The target is a 3D domain-containing protein from Chloroflexota.

Target sequence: MGYGTRVVVRQLQTGSGVVEYWRVFRMLATSYSASTAGVSPGASYYGRTATGIPMRDGIVAVDPRVISLGTNVYVPGYGLGLAADTGSAIKGKRIDLGYSDEHLRLWYSWVDVYLLTPVPDQINYLGP

Starting nanobody binder, numbered sequentially along the chain: EVQLVESGGGLVQAGGSLRLSCVASGIDVSTGVFAWYRQPPGNERDWVATIINGFTIYADSVKGRFTVSRDNAKNTLYLQMNSLEPEDTATYYCWDYYYDIWGQGTLVTVSS

Modelled complex:
Amino acid sequence: MGYGTRVVVRQLQTGSGVVEYWRVFRMLATSYSASTAGVSPGASYYGRTATGIPMRDGIVAVDPRVISLGTNVYVPGYGLGLAADTGSAIKGKRIDLGYSDEHLRLWYSWVDVYLLTPVPDQINYLGP
Amino acid sequence: EVQLVESGGGLVQAGGSLRLSCVASGIDVSTGVFAWYRQPPGNERDWVATIINGFTIYADSVKGRFTVSRDNAKNTLYLQMNSLEPEDTATYYCWDYYYDIWGQGTLVTVSS
């Protein structure tokens, strides 16, 4: 059997249009930017995410065991995101919403995180 | 045992093209997170592109000129570089996120 979990793709109406999602997690959201990540502005790694992509609006940090890197997400109130970063404190049902330094908004609340299509080839997290 | 090996660098005139290869061993290029970086002479490594989950994100300085692709049968990543400019002169590295390994690099020199 080639499948570990059956998924159903659904549509969600957002303020900027319809998105297709295959899963929703309830996750604790915080926020960050390059300047708040604890790395000196002069360091060679300043503003770089775990995947090399420079930090900017729309990059989110995840636990890759819960949300695979490369997954597009939608978070009401934040918008579209790309799971392209990680963090030592970002484990389990936790997500860190990335911003450029100029656009940083503070988040500390539980949010719905819609995992958008395409569905990853391998679904690593099978829990609720 | 896990290795990345870059090749395809050389001397090229401005406006020209090159294709770099990154051959992987011990890891599968079809499902991973990989990036290309470049290090201009005397400078720090700069991010060029990341390939993740079937798509690629590019640095603004190379967008429209460079393209990343995979050949899963050869377990190889490619960097197609078009419309080369002298500022593209650098040693180019491929990098794997999961093992945090780099290739040894391949030098590209773009003459004016």

All structures and outcomes here are computed predictions, and none has been confirmed by experiment.

## Candidate 1: positions 52 and 55

What would you expect from making Ile52Leu and Phe55Leu together in the binder's CDR2 loop?

Result: Stronger predicted binding. Ile52 lies against target Leu69 and Gly70, whereas Leu52 reaches Thr51, Ile53, Gly70 and Leu82. Position 55 keeps its contact with target Leu82, and binder Asn53 loses touch with target Gly70, including a hydrogen bond. Broader nonpolar contact may outweigh that loss, though neither edit can be credited alone. Both carry forward into the current lead.

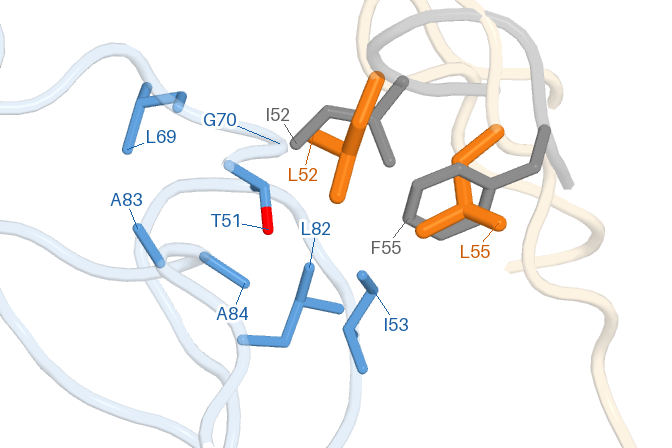
Ile52Leu and Phe55Leu near target Thr51, Ile53, Leu69, Gly70 and Leu82, with old side chains gray, new ones orange and target residues blue. In every panel, a dashed line is a polar contact in that particular model; the text goes by what most predictions agree on, which may be fewer bonds.

## Candidate 2: position 97

Is predicted binding stronger or weaker with Tyr97Arg in CDR3?

Result: Weaker. Tyr97 rests against target Ala50 and Leu69. Arginine keeps Ala50 and hydrogen-bonds to its backbone, but leaves Leu69, as does binder Val33. A flexible, charged side chain seems a poor match for this nonpolar patch, even with an added hydrogen bond.

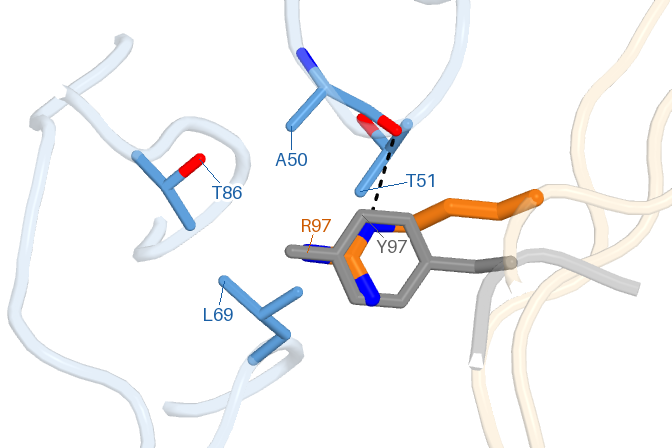
Tyr97Arg beside target Ala50, Thr51, Leu69 and Thr86.

## Candidate 3: position 97

Does Tyr97Phe retain, exceed or fall short of the current lead's predicted binding?

Result: It exceeds it. Phenylalanine preserves the contacts with target Ala50 and Leu69 and adds Thr51. The only chemical difference is the missing hydroxyl, so a fully nonpolar ring probably settles more comfortably here. Phe97 joins the current lead.

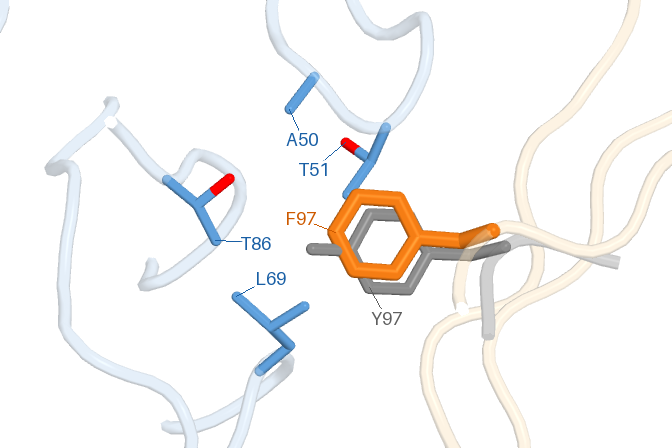
Tyr97Phe beside target Ala50, Thr51, Leu69 and Thr86.

## Candidate 4: position 52

How would you classify Leu52Asn's predicted effect on affinity: enhancing, neutral or detrimental?

Result: Strongly detrimental. In the current lead, Leu52 touches target Thr51, Gly70 and Ala84. With asparagine, the binder docks differently and residue 52 meets target Met1. The two side chains are similar in size, which suggests that the polar amide is what the original site rejects.

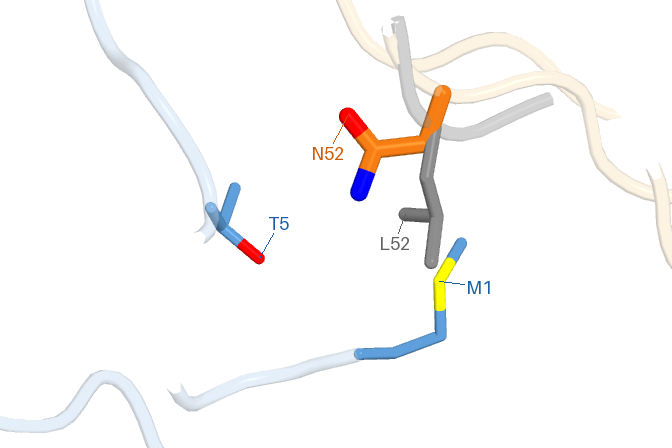
Leu52Asn near target Met1 and Thr5, with the old binder laid onto the new pose.

## Candidate 5: position 52

What would you expect if the binder carried Leu52Phe?

Result: Expect weaker binding. The ring keeps leucine's contacts with target Thr51, Gly70 and Ala84 and adds Ile53 and Leu69, but binder Phe97 loses target Thr51. The extra bulk may disturb the neighboring fit, so touching more residues need not help.

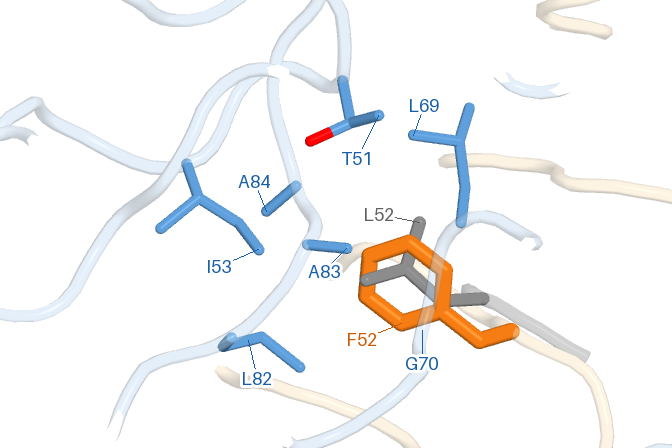
Leu52Phe among target Thr51, Ile53, Leu69, Gly70 and Ala84.

## Candidate 6: position 35

Which word fits the predicted binding with Ala35Phe, in the CDR1 region: stronger or weaker?

Result: Weaker, by a wide margin. Ala35 only grazes target Thr51, and with phenylalanine no reliable complex emerges. There are no new contacts to inspect, but a plausible reading is that the space beside alanine cannot hold a ring.

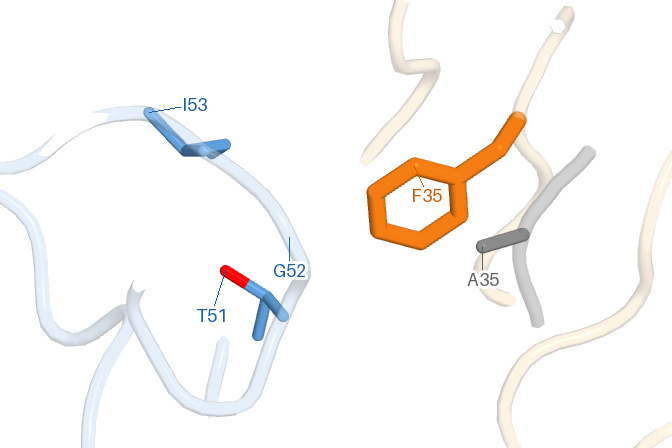
Ala35Phe near target Thr51, Gly52 and Ile53.

## Candidate 7: positions 52 and 97

With Leu52Tyr and Phe97Arg together, does modelled binding match, exceed or fall short of the current lead's?

Result: It falls far short. Leu52 contacts target Thr51, Gly70 and Ala84, while Phe97 covers Ala50, Thr51 and Leu69. The variant has no dependable docking arrangement. Both edits bring polar groups to largely nonpolar contacts, and a ring at 52 and arginine at 97 have each fared poorly before, but their shares of this loss cannot be separated.

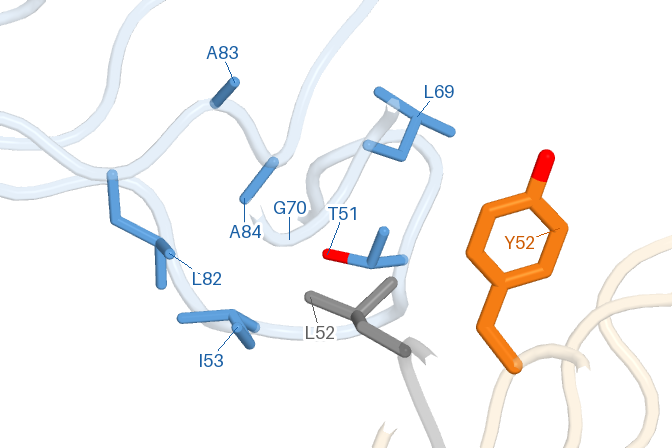
Leu52Tyr near target Thr51, Ile53, Leu69, Gly70 and Ala84.

## Candidate 8: position 55

Is Leu55Pro in CDR2 predicted to be enhancing, neutral or detrimental for affinity?

Result: Enhancing. Leu55 touches target Leu82, whereas proline sits against Gly70. Binder Asn53 gains a backbone-to-backbone hydrogen bond with target Leu69, while binder Glu44 loses its bond to target Ser44. Proline restricts the backbone and may hold the loop in a shape that suits the new bond. Pro55 becomes part of the current lead.

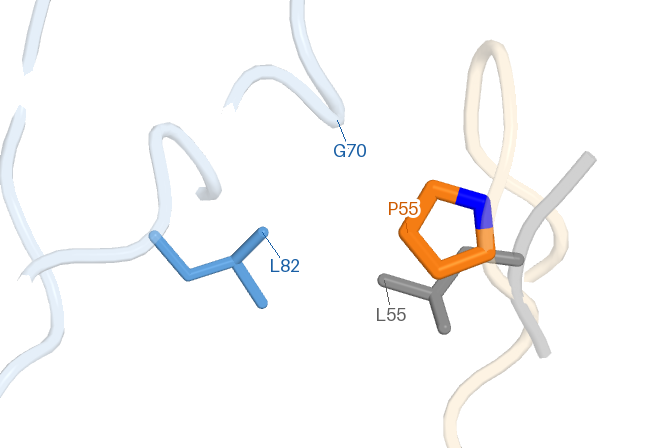
Leu55Pro beside target Gly70 and Leu82.

## Candidate 9: position 35

What do you expect Ala35Ser to do to binding?

Result: Expect little change. Where alanine just brushes target Thr51, serine forms a hydrogen bond to its backbone, but binder Thr50 loses its close packing with that same residue. Serine appears small enough to fit, and the gain and loss may cancel. The current lead keeps Ala35.

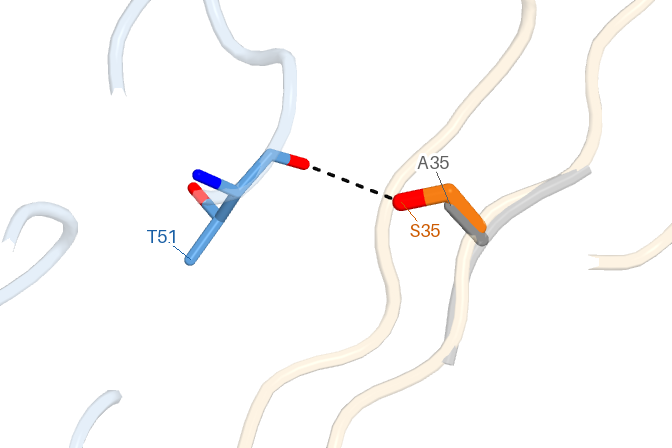
Ala35Ser beside target Thr51.

## Candidate 10: positions 52 and 55

Do Leu52Gly and Pro55Val together make predicted binding stronger or weaker?

Result: Much weaker. In the current lead, Leu52 spans target Thr51, Ile53, Leu69, Gly70 and Leu82, and Pro55 meets Gly70. The variant cannot be placed on the target with confidence. Glycine removes a central side chain and both edits free the backbone, so lost packing and a looser loop could each contribute.

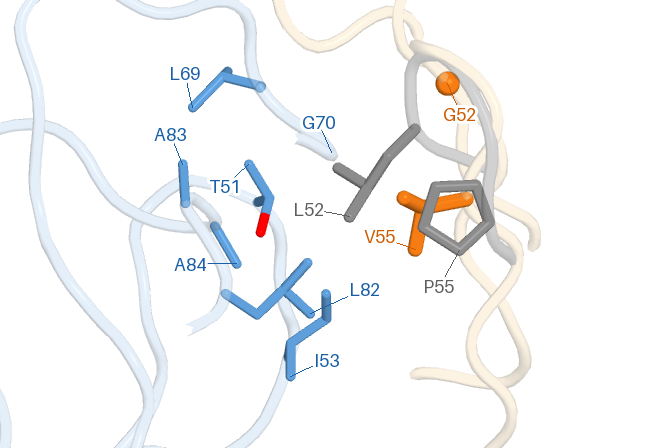
Leu52Gly and Pro55Val laid onto the earlier design's pose, near target Thr51, Ile53, Leu69, Gly70 and Leu82.

## Candidate 11: position 57

Does Ile57Lys in CDR2 hold, raise or lower the current lead's predicted binding?

Result: It lowers it. Like isoleucine, lysine touches target Ile53 and Leu82, probably through the carbon part of its side chain. It also brings a positive charge close to target Arg56, and repulsion between the two likely adds to the cost.

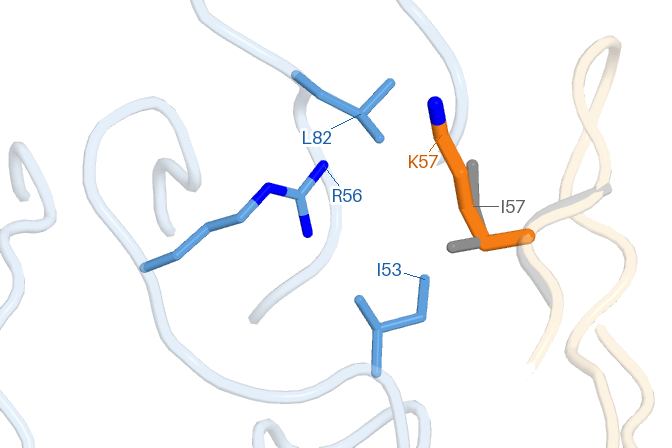
Ile57Lys beside target Ile53, Arg56 and Leu82.

## Candidate 12: position 35

Would you class Ala35Leu as enhancing, neutral or detrimental for computed affinity?

Result: Strongly detrimental. Leucine turns alanine's faint touch on target Thr51 into a full contact, but binder Trp95 loses its own contact there. With serine tolerated and both leucine and phenylalanine costly, crowding is the likely explanation.

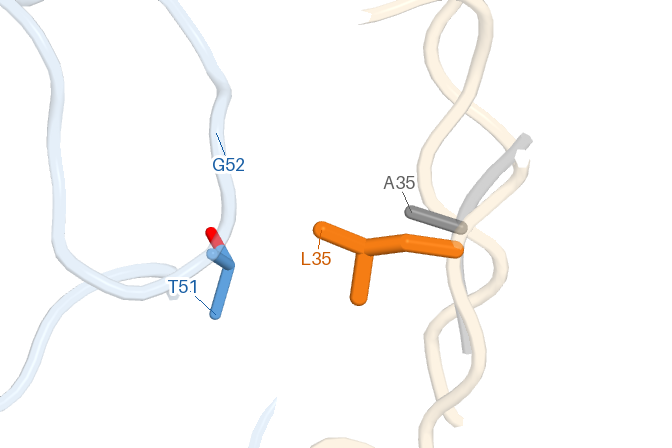
Ala35Leu beside target Thr51 and Gly52.

## Candidate 13: position 52

What would you expect when Leu52Arg is modelled against the target?

Result: Expect much weaker binding. Leucine's contacts around target Ile53, Leu69 and Leu82 disappear as the binder shifts to another pose, where arginine only skims target Tyr125. As with asparagine, the original site seems unable to accommodate a strongly polar group.

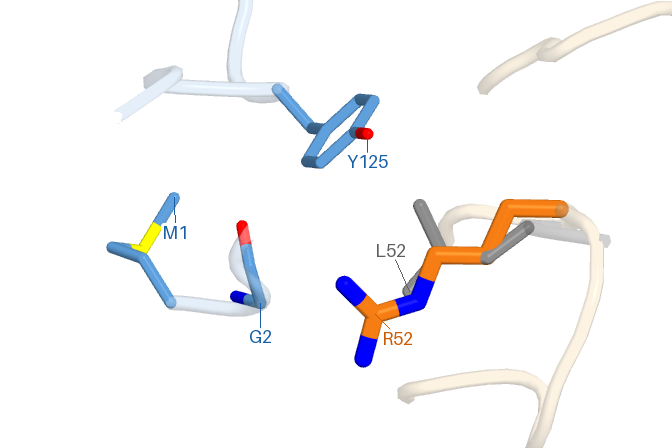
Leu52Arg near target Met1, Gly2 and Tyr125, with the old binder laid onto the new pose.

## Candidate 14: position 57

Stronger or weaker: which describes the predicted binding with Ile57Thr?

Result: Far weaker. Ile57 lies against target Ile53 and Leu82, and the threonine variant yields no trustworthy complex. Threonine branches like isoleucine but is shorter and carries a hydroxyl, so it may offer too little hydrophobic surface to those two residues.

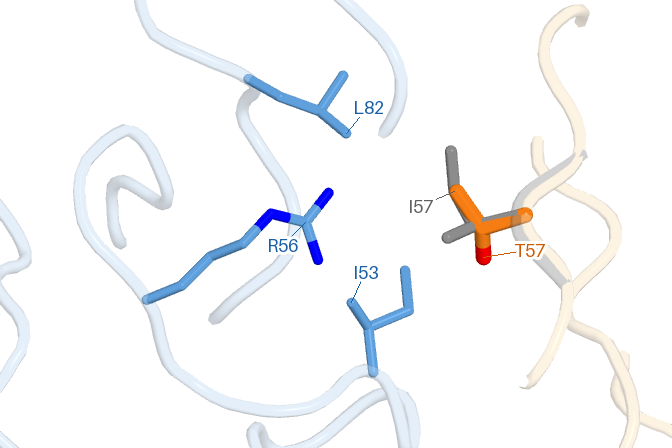
Ile57Thr laid onto the earlier design's pose, near target Ile53, Arg56 and Leu82.

## Candidate 15: position 97

Does Phe97Leu retain, exceed or fall short of the binding computed for the current lead?

Result: It roughly retains it. Leucine keeps target Ala50 and Thr51 but gives up Leu69. Nonpolar cover of the first two appears sufficient, without an aromatic ring. With no clear gain, Phe97 stays.

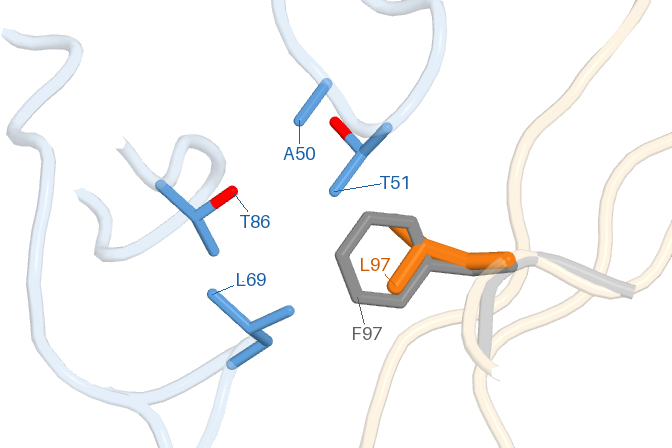
Phe97Leu beside target Ala50, Thr51, Leu69 and Thr86.

## Candidate 16: positions 97 and 98

Are Phe97Ile and Tyr98His in CDR3 together enhancing, neutral or detrimental for predicted affinity?

Result: Detrimental. Ile97 keeps target Ala50 and Thr51 and loses Leu69, just as leucine does. Tyr98 lightly touches target Pro64 and Leu69, while histidine makes no consistent contact. The cost could come from isoleucine's different branching, the loss of tyrosine, or both.

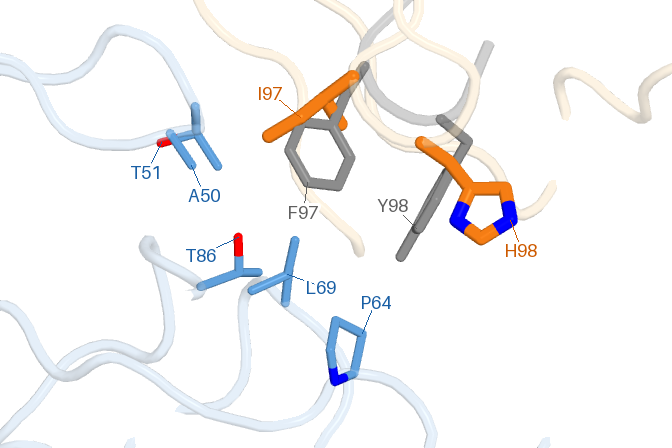
Phe97Ile and Tyr98His near target Ala50, Thr51, Pro64 and Leu69.

## Candidate 17: position 57

What would you expect from applying Ile57Tyr to the current lead?

Result: Expect a large drop in binding. Tyrosine touches target Ile53 and Leu82, as isoleucine does, so the contacts alone do not explain the loss. A long, flat ring may fit these residues less well than a compact branched chain.

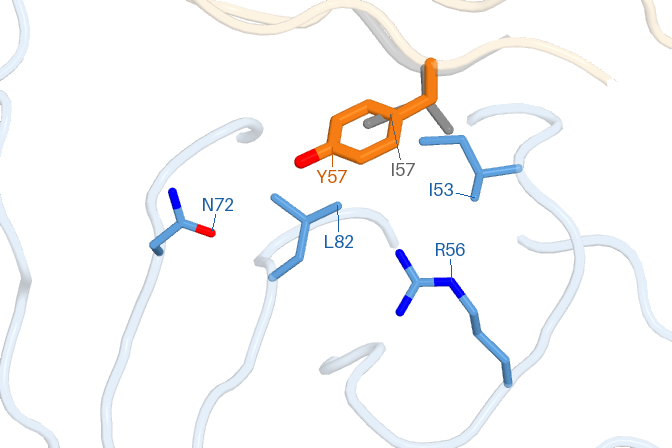
Ile57Tyr near target Ile53, Arg56, Asn72 and Leu82.

## Candidate 18: positions 55 and 57

Is modelled binding stronger or weaker with Pro55Ala and Ile57Phe combined?

Result: Much weaker. Phe57 still meets target Ile53 and Leu82, but Ala55 loses proline's contact with Gly70. Binder Asn53 loses its backbone bond to target Leu69, and binder Thr50 and Leu52 both lose packing with target Thr51. New contacts from binder Val33, Glu44 and Leu52 to target Thr51, Ser44 and Ala84, respectively, apparently do not compensate. CDR2 seems to sit differently, and either edit could be responsible.

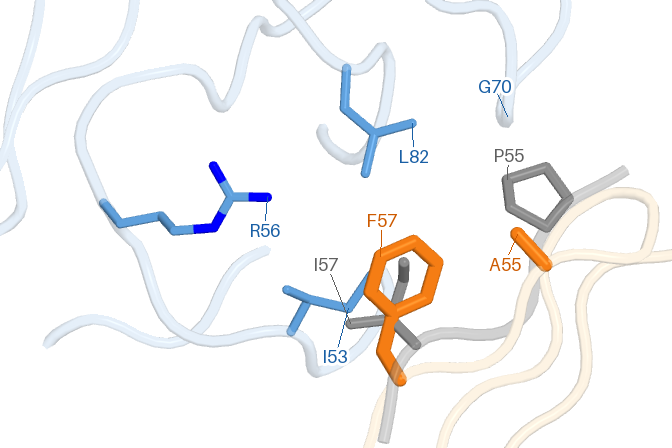
Pro55Ala and Ile57Phe near target Ile53, Arg56, Gly70 and Leu82.

## Candidate 19: position 33

Does Val33Trp in CDR1 match, exceed or fall short of the current lead's predicted binding?

Result: It falls far short. Val33 rests against target Leu69, and with tryptophan no convincing bound arrangement is found. Both side chains are hydrophobic, so the much larger size of tryptophan is the likelier obstacle.

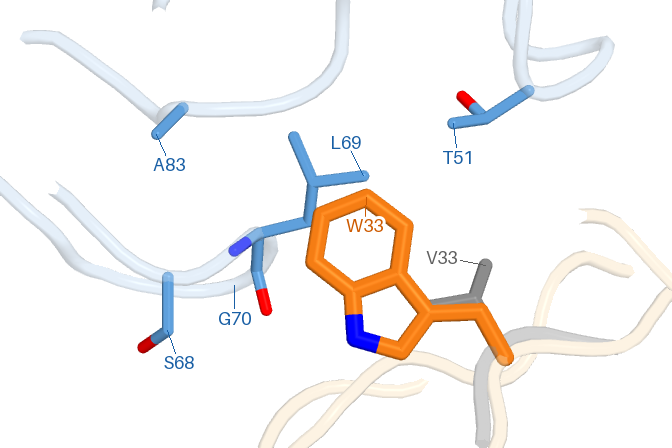
Val33Trp laid onto the earlier design's pose, near target Thr51, Ser68, Leu69 and Gly70.

## What does this target want from a binder?

The best design is candidate 8, which carries Ile52Leu, Phe55Pro and Tyr97Phe relative to the start. It is predicted to bind far better than the starting binder, with a confidently modelled interface.

Final sequence: EVQLVESGGGLVQAGGSLRLSCVASGIDVSTGVFAWYRQPPGNERDWVATILNGPTIYADSVKGRFTVSRDNAKNTLYLQMNSLEPEDTATYYCWDFYYDIWGQGTLVTVSS

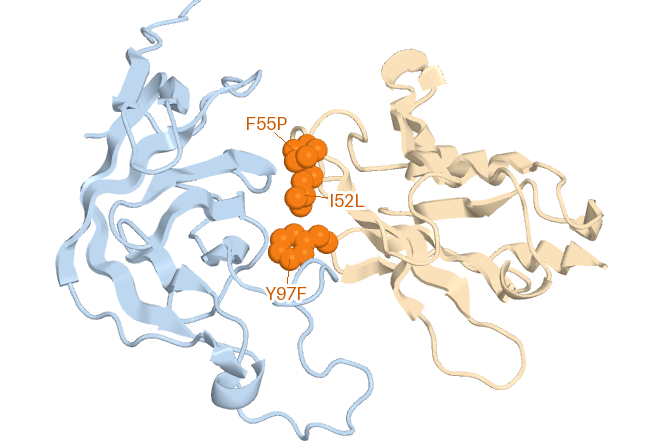
The whole final complex, with the target pale blue, the binder pale orange and side chains that differ from the start as orange spheres.

The predictions favor closely fitted nonpolar side chains over the target's Ala50 to Pro54 loop, Leu69, Gly70 and Leu82. In the binder's CDR2, they favor leucine at 52 in the middle of this patch, proline at 55 against target Gly70, and isoleucine at 57 against target Ile53 and Leu82. In CDR3, position 97 does about equally well with phenylalanine or leucine over target Ala50 and Thr51. Position 35 suits a small residue, alanine or serine, and valine at 33 fares far better than tryptophan.

Several other binder residues support the interface, although no edit tests them. Trp47 covers target Gly52, Ile53 and Pro54, and Trp95 meets target Thr51. Binder Thr50 and Asn53 hydrogen-bond to the backbone of target Thr51 and Leu69, respectively.

The predictions argue against bulk at binder positions 33 and 35, aromatic rings or polar side chains at 52 and 57, arginine at 97, and positive charge near target Arg56. They favor an added contact or hydrogen bond only when the side chain making it also suits the size and chemistry of its site.